The site on this DJ-1/PfpI domain-containing protein posed a problem of mixed chemistry. A strand with hydrophobic side chains offered backbone groups for pairing, a neighbouring loop and helix carried glutamates, and the end of the chain combined basic residues with bulky aromatics. A nanobody had to cover the greasy parts without leaving the polar ones stripped of water and short of partners.

Target sequence: MAGKRALVILAKGAEEMETVIPVDVMRRAGIAVTVAGLAGKEPVQCSRDVMICPDSSLEDARKQVWF

Starting nanobody: QVQLQESGGGLVQAGGSLRLSCAASGSIISRNTSGWYRQAPGKEREFVAGIFTSGSTNYADSVKGRFTISRDNAKNTVYLQMNSLKPEDTAVYYCAVILLYRSGGVTIPLLDLKYWGQGTQVTVSS

Folding the sequences together gives this model.
Amino acid sequence: MAGKRALVILAKGAEEMETVIPVDVMRRAGIAVTVAGLAGKEPVQCSRDVMICPDSSLEDARKQVWF
Amino acid sequence: QVQLQESGGGLVQAGGSLRLSCAASGSIISRNTSGWYRQAPGKEREFVAGIFTSGSTNYADSVKGRFTISRDNAKNTVYLQMNSLKPEDTAVYYCAVILLYRSGGVTIPLLDLKYWGQGTQVTVSS
Repeated sequence: MAGKRALVILAKGAEEMETVIPVDVMRRAGIAVTVAGLAGKEPVQCSRDVMICPDSSLEDARKQVWF
Repeated sequence: QVQLQESGGGLVQAGGSLRLSCAASGSIISRNTSGWYRQAPGKEREFVAGIFTSGSTNYADSVKGRFTISRDNAKNTVYLQMNSLKPEDTAVYYCAVILLYRSGGVTIPLLDLKYWGQGTQVTVSS
């Protein structure tokens, strides 16, 4: 898993556990995880009102899908 | 299962045009991210153009302004219009699909599970 990258796209109303648990597990494994906000870089209000701050907007991060 | 079939390759003079097609099974194109890569002899496979489910696109710098990616969700097909072709564009062109895992408002592109077509040869003569 070392040297791998992952992209996690976060939308308003997302489930906090389905966001945070995969991100935590992947980062513990040494995966370079980017949390990208679907609507931009602003904090995302999740389904239980936890505000999650993306690392970037999806617009800025989307090129890593290809490379 | 994901099955991808490219078509439209061939031999063309420099400055000419070709349109590549990639037909996919089911609703694969409408639900996932897709794109085109190419591999010239002795070189690594490189990104050419991609299209997201939103319709947003990305292009490699070497093809911007000359190539256009598009799709027809009803036909489950993605296209690459290649204009002003150069000998440097000679390669095998591959259609690729990146499956998107979706759960609970989270989307994760499965980058390690790209699906590839068999490829179509494009040869641009000078």

Residues are numbered sequentially along each chain, not by an antibody scheme. At the start, CDR3 ran along the target's K4 to I9 strand and reached E15, E18 and T19, while CDR1, CDR2 and the framework gathered around target W66. Every structure and every effect on binding described here came from computation, and none was measured. Each variant was compared with the reference, the best design up to that point.

## Variant 1: I98L

Leucine replaced I98 in CDR3, which lay against target V65 and W66. Predicted binding was far weaker, and the starting design remained the reference. L98 kept V65 but lost W66. Farther along the loop, L111 gained contacts with target R5, A6 and L7, while G105 lost its backbone hydrogen bond to target A11. As the two side chains are isomers, the likely cause was shape, with the shifted branch point changing how the loop sat.

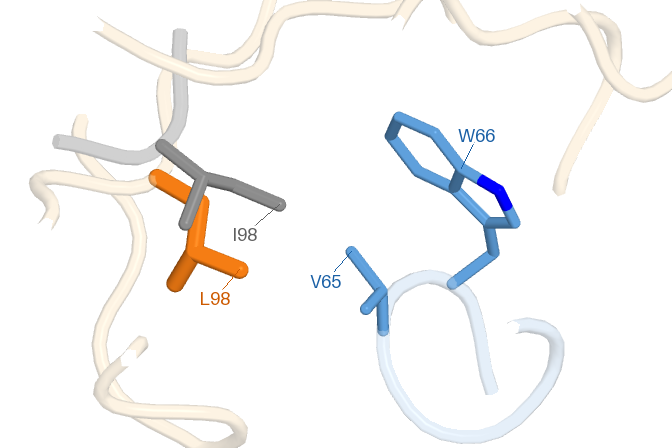
I98L beside target V65 and W66, with the old side chain in gray, the new one in orange and target residues in blue. Here and below, any dashes link polar atoms that lie close in one sampled model; the discussion ignores those that don't recur across predictions.

## Variant 2: S54D

S54 in CDR2, which had no consistent contact with the target, became aspartate. This variant ranked better and became the reference. D54 formed a salt bridge with target R62, and binder P109 picked up target V65. The gain probably came from placing a carboxylate beside an arginine already held by binder F52 and S56.

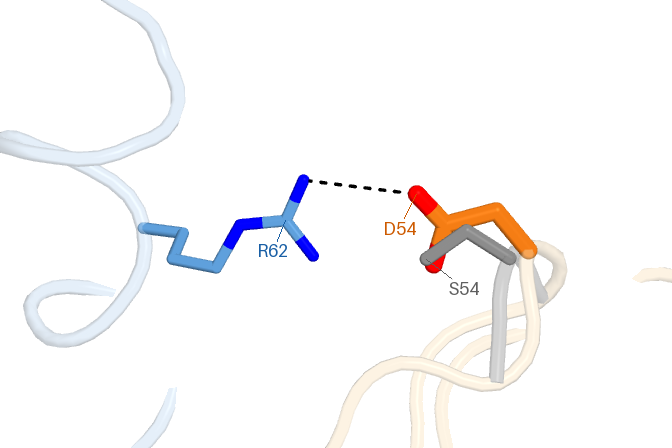
S54D with target R62.

## Variant 3: S103G

In CDR3, S103 was hydrogen-bonded to target E18, and the substitution to glycine removed its side chain. The predicted effect was strongly negative. G103 only grazed E18, and the salt bridge between binder D112 and target K4 also disappeared. Both the lost contact and glycine's extra backbone freedom may have loosened the loop.

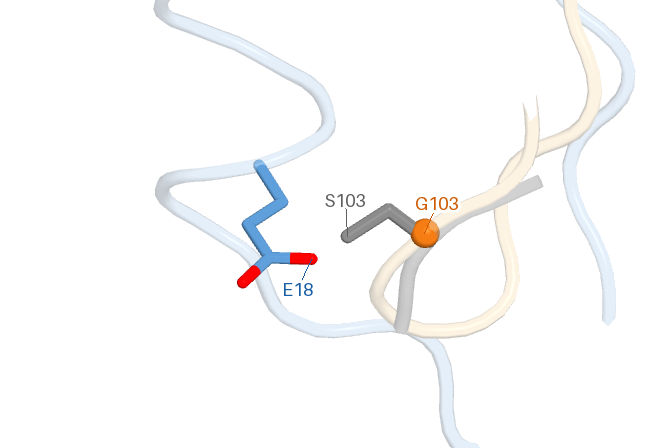
S103G with target E18.

## Variant 4: D112Y

Tyrosine took the place of D112, the CDR3 residue that formed a salt bridge with target K4. The variant ranked far worse. It could not be placed reliably on the target, so its contacts were unknown. Trading a small anion for a large neutral ring plausibly suited the basic start of the target strand poorly.

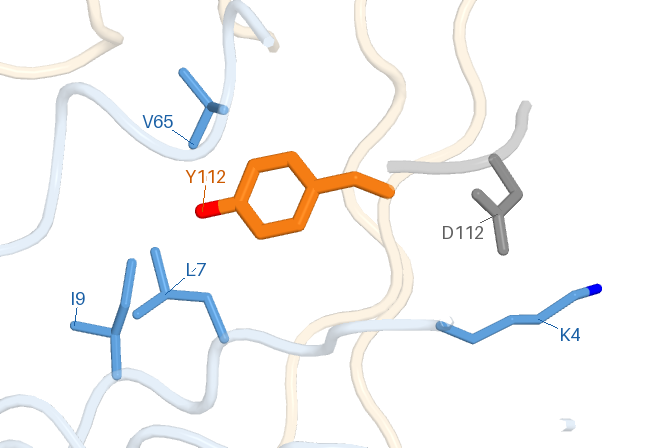
D112Y overlaid on the reference pose, with target K4, L7, I9 and V65.

## Variant 5: N58S

N58 in CDR2, which both rested on target W66 and hydrogen-bonded to it, was shortened to serine. This was predicted to diminish binding. S58 still touched the tryptophan but made no hydrogen bond, and binder P109 slipped off target V65. Serine was probably too short to give W66 the polar partner that asparagine had supplied.

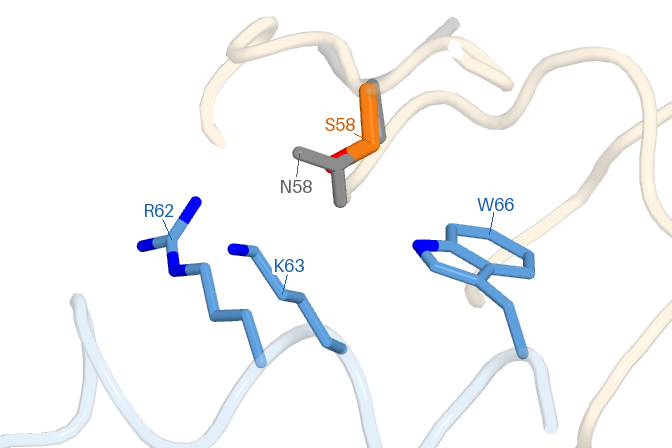
N58S with target R62, K63 and W66.

## Variant 6: F52L

The ring of F52 in CDR2 spanned target R62, V65 and W66. With leucine in its place, predicted binding was weaker. L52 retained only W66, and binder D54 lost its salt bridge to R62 while binder P109 lost V65. A broad, flat ring may have been what held the flexible arginine within reach of the aspartate.

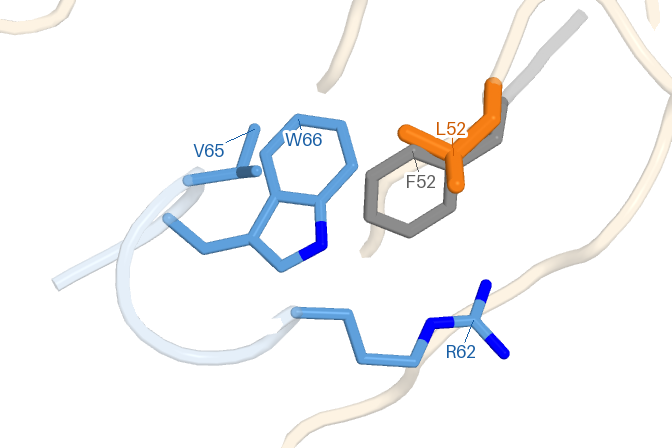
F52L with target R62, V65 and W66.

## Variant 7: G105V

Valine was introduced at G105 in CDR3, whose backbone was hydrogen-bonded to that of target A11. The predicted effect was large and negative, and no dependable binding pose emerged. Where backbones approach this closely, a branched side chain may find no room, and valine also disfavors many of the turn conformations open to glycine.

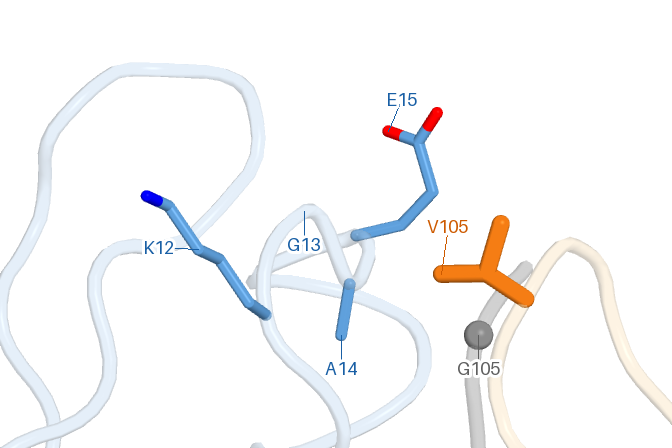
G105V superimposed on the reference pose, with target K12, G13, A14 and E15.

## Variant 8: I98L in the S54D background

I98, still in contact with target V65 and W66, was again changed to leucine, now with D54 present. The variant ranked worse. L98 once more held V65 and let go of W66, and this time binder D112 lost its salt bridge to target K4. The recurring local change suggested that isoleucine's shape fitted the base of CDR3 better, although the distant effects differed.

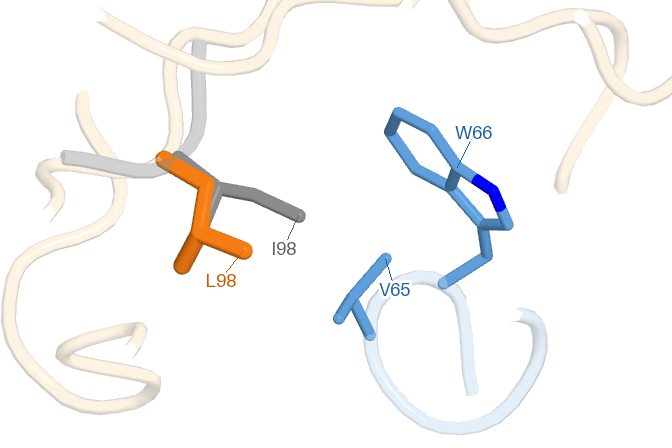
I98L with target V65 and W66.

## Variant 9: G50R

G50 in CDR2 made only glancing contact with target W66 and was replaced by arginine. Predicted binding was much weaker. The modelled complex was too uncertain to read contacts from, but a long, charged side chain would probably have crowded the space occupied by target W66 and F67.

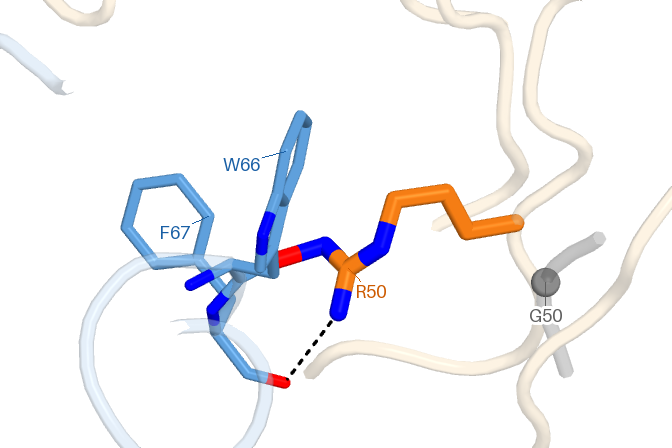
G50R with target W66 and F67.

## Variant 10: G50A

The same glycine, at the edge of target W66, next became alanine. This too was predicted to diminish binding sharply. A50 touched target F67, but framework Y37 lost its hydrogen bond to the W66 backbone, framework F47 came away from W66, and binder F52 lost target V65. A methyl group was apparently enough to unseat the target's aromatic end. Together with the arginine result, this suggested that glycine's contribution was the space it left.

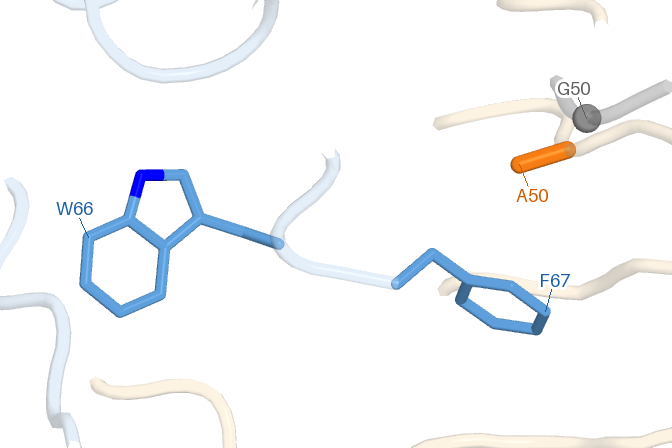
G50A with target W66 and F67.

## Variant 11: F52Y

Tyrosine added a hydroxyl to F52, the CDR2 ring lying across target R62, V65 and W66. Predicted binding was stronger, making S54D+F52Y the reference. Y52 stayed against R62 and W66, gave up V65 and formed a hydrogen bond to W66, while binder N58 lost its own. Binder V106 also gained contact with target E18. Unlike leucine, tyrosine preserved the aromatic support for R62, and it seemed to take over the polar role of N58, perhaps with better geometry.

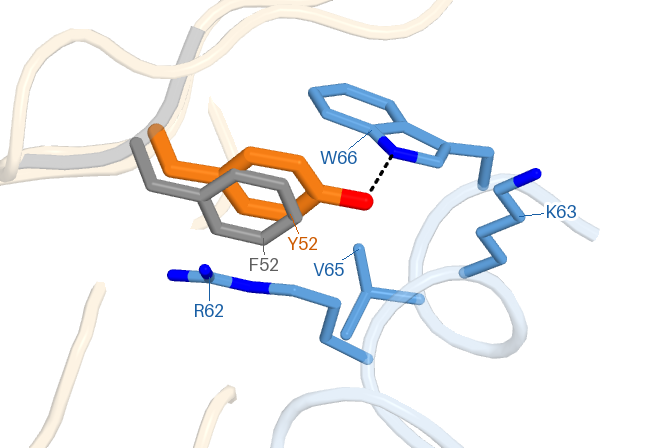
F52Y with target R62, K63, V65 and W66.

## Variant 12: S34N

S34 in CDR1, which scarcely reached target W66, was exchanged for asparagine. The predicted effect was about neutral, and serine was retained. N34 was just as peripheral to W66, so the amide apparently neither added a useful contact nor got in the way.

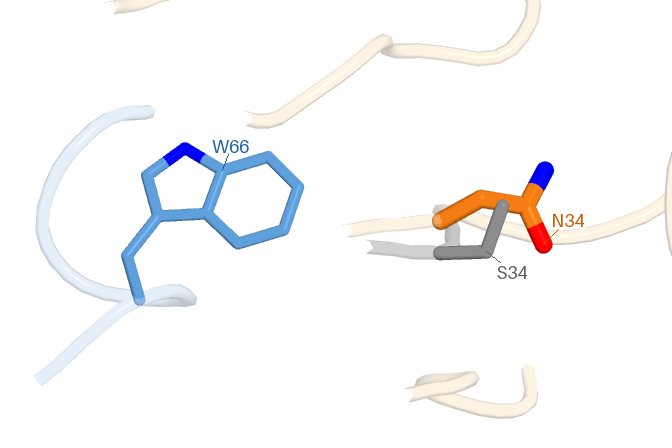
S34N with target W66.

## Variant 13: V106A

V106 in CDR3 sat against E18 and T19 on the target helix and was trimmed to alanine. The variant ranked far worse, and its position on the target was poorly defined. Valine's methyl groups probably filled the space between loop and helix, helping to anchor a glycine-rich stretch of CDR3.

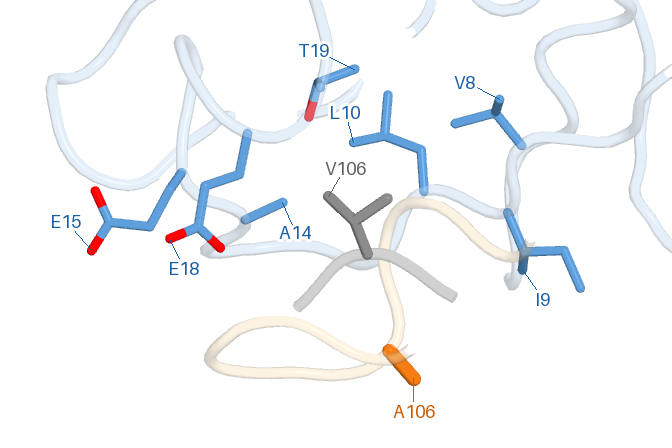
V106A placed on the reference pose, with target residues including A14, E15, E18 and T19.

## Variant 14: G104N

Asparagine replaced G104 in CDR3, whose main chain was hydrogen-bonded to target E18 and to the backbone of target E15. Predicted binding was essentially unchanged, so the reference stood. N104 kept the E15 bond, and it both hydrogen-bonded to E18 and leaned against it. There was evidently room for a side chain, though the added contact may only have repaid the cost of desolvating it.

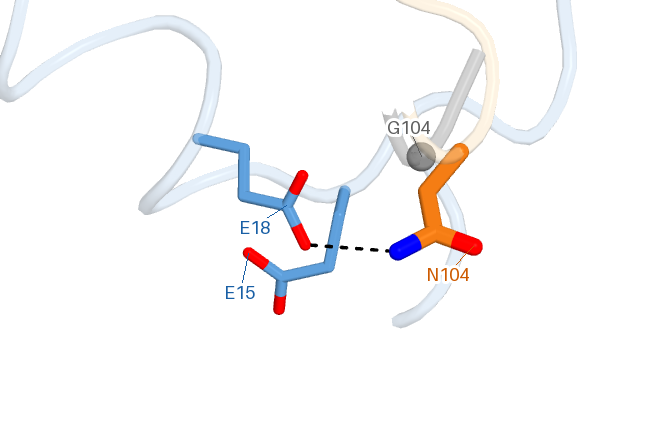
G104N with target E15 and E18.

## Variant 15: I98K

Lysine was tried at I98, against target V65 and W66. The substitution was predicted to diminish binding greatly, and it yielded no trustworthy pose. Burying a charge among nonpolar groups was the likely penalty, consistent with the leucine variants in pointing to a close-fitting hydrophobic position.

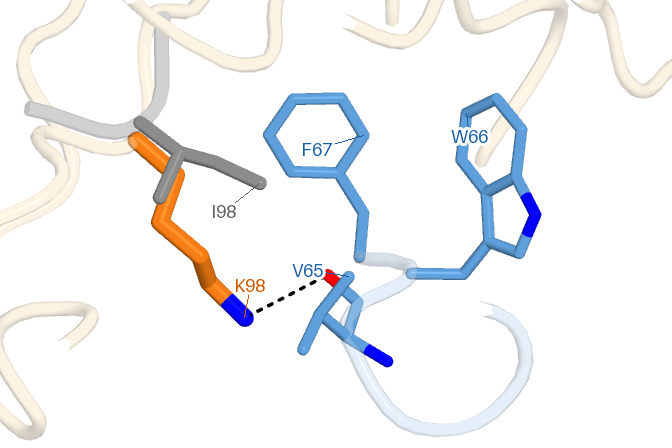
I98K with target V65, W66 and F67.

## Variant 16: S103Q

S103 in CDR3, hydrogen-bonded to target E18, was lengthened to glutamine. The variant ranked about the same and was not carried forward. Q103 lay against E18 without a hydrogen bond, and the backbone of binder G104 lost its bond to that glutamate. Set beside S103G, this implied that the serine's hydrogen bond was replaceable, provided a side chain remained to touch E18 or restrain the loop.

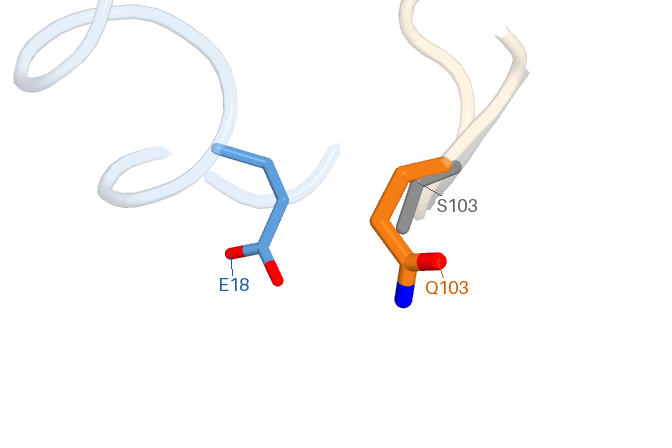
S103Q with target E18.

## Variant 17: P109M

P109 in CDR3, nestled against target L7, I9 and V65, became methionine. The predicted effect was positive, and this variant became the reference. M109 kept L7 and V65, lost I9 and made a main-chain hydrogen bond to the L7 backbone. Proline lacks an amide hydrogen, so replacing it probably allowed fuller pairing with the target strand.

Elsewhere, binder I108 reached target P22 and M26, and Y52 gained a hydrogen bond to the backbone of target R62. Binder I98 lost target W66 and binder G105 lost its bond to target A11, so neither contact was indispensable. With so much rearranged, the new strand bond may have explained only part of the gain.

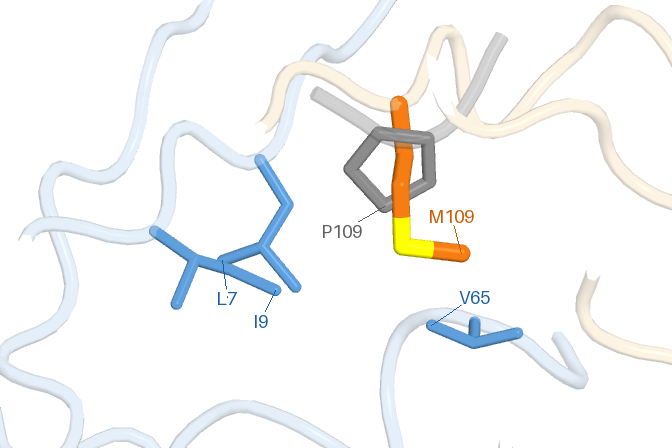
P109M with target L7, I9 and V65.

## The resulting design

The best design overall was S54D+F52Y+P109M. It ranked far better than the starting nanobody, and its interface was predicted with confidence.

Final sequence: QVQLQESGGGLVQAGGSLRLSCAASGSIISRNTSGWYRQAPGKEREFVAGIYTDGSTNYADSVKGRFTISRDNAKNTVYLQMNSLKPEDTAVYYCAVILLYRSGGVTIMLLDLKYWGQGTQVTVSS

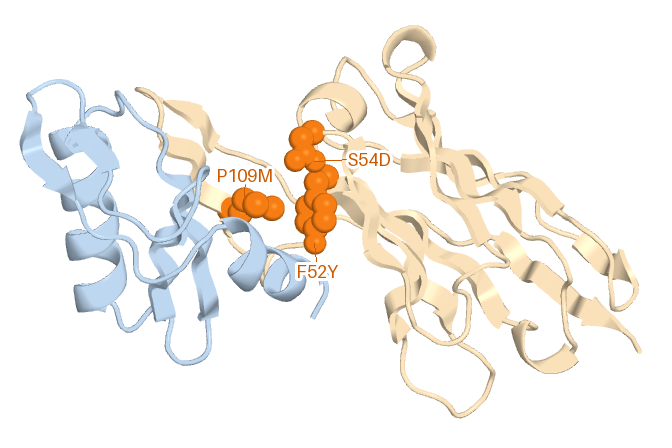
The whole final complex, with the target in pale blue, the binder in pale orange and the side chains that differ from the start as orange spheres.

## What this target wants from a binder

The predictions favored a binder that paired with the target's strand and enclosed its W66. In the final model, CDR3 residues T107, M109 and L111 made backbone hydrogen bonds with target I9, L7 and R5, respectively. A hydrophobic residue with a free backbone amide was favored at binder position 109, along with valine at 106 against the helix, isoleucine at 98 against target V65, and aspartate at 112 near target K4 and R5, its final salt-bridge partner.

Around target W66 and R62, the predictions favored an aromatic ring at binder position 52, with tyrosine the best of those tried, a carboxylate at 54, and asparagine over serine at 58, at least alongside F52. Binder T33, Y37 and F47 completed the enclosure but were never varied.

The changes to avoid, by these predictions, were adding a side chain at binder G50, bulk at G105, leucine or lysine at 98, tyrosine at 112, and loss of the ring at 52 or of side-chain volume at 103 or 106. Binder positions 34, 103 and 104 accepted amide side chains, though without predicted gain.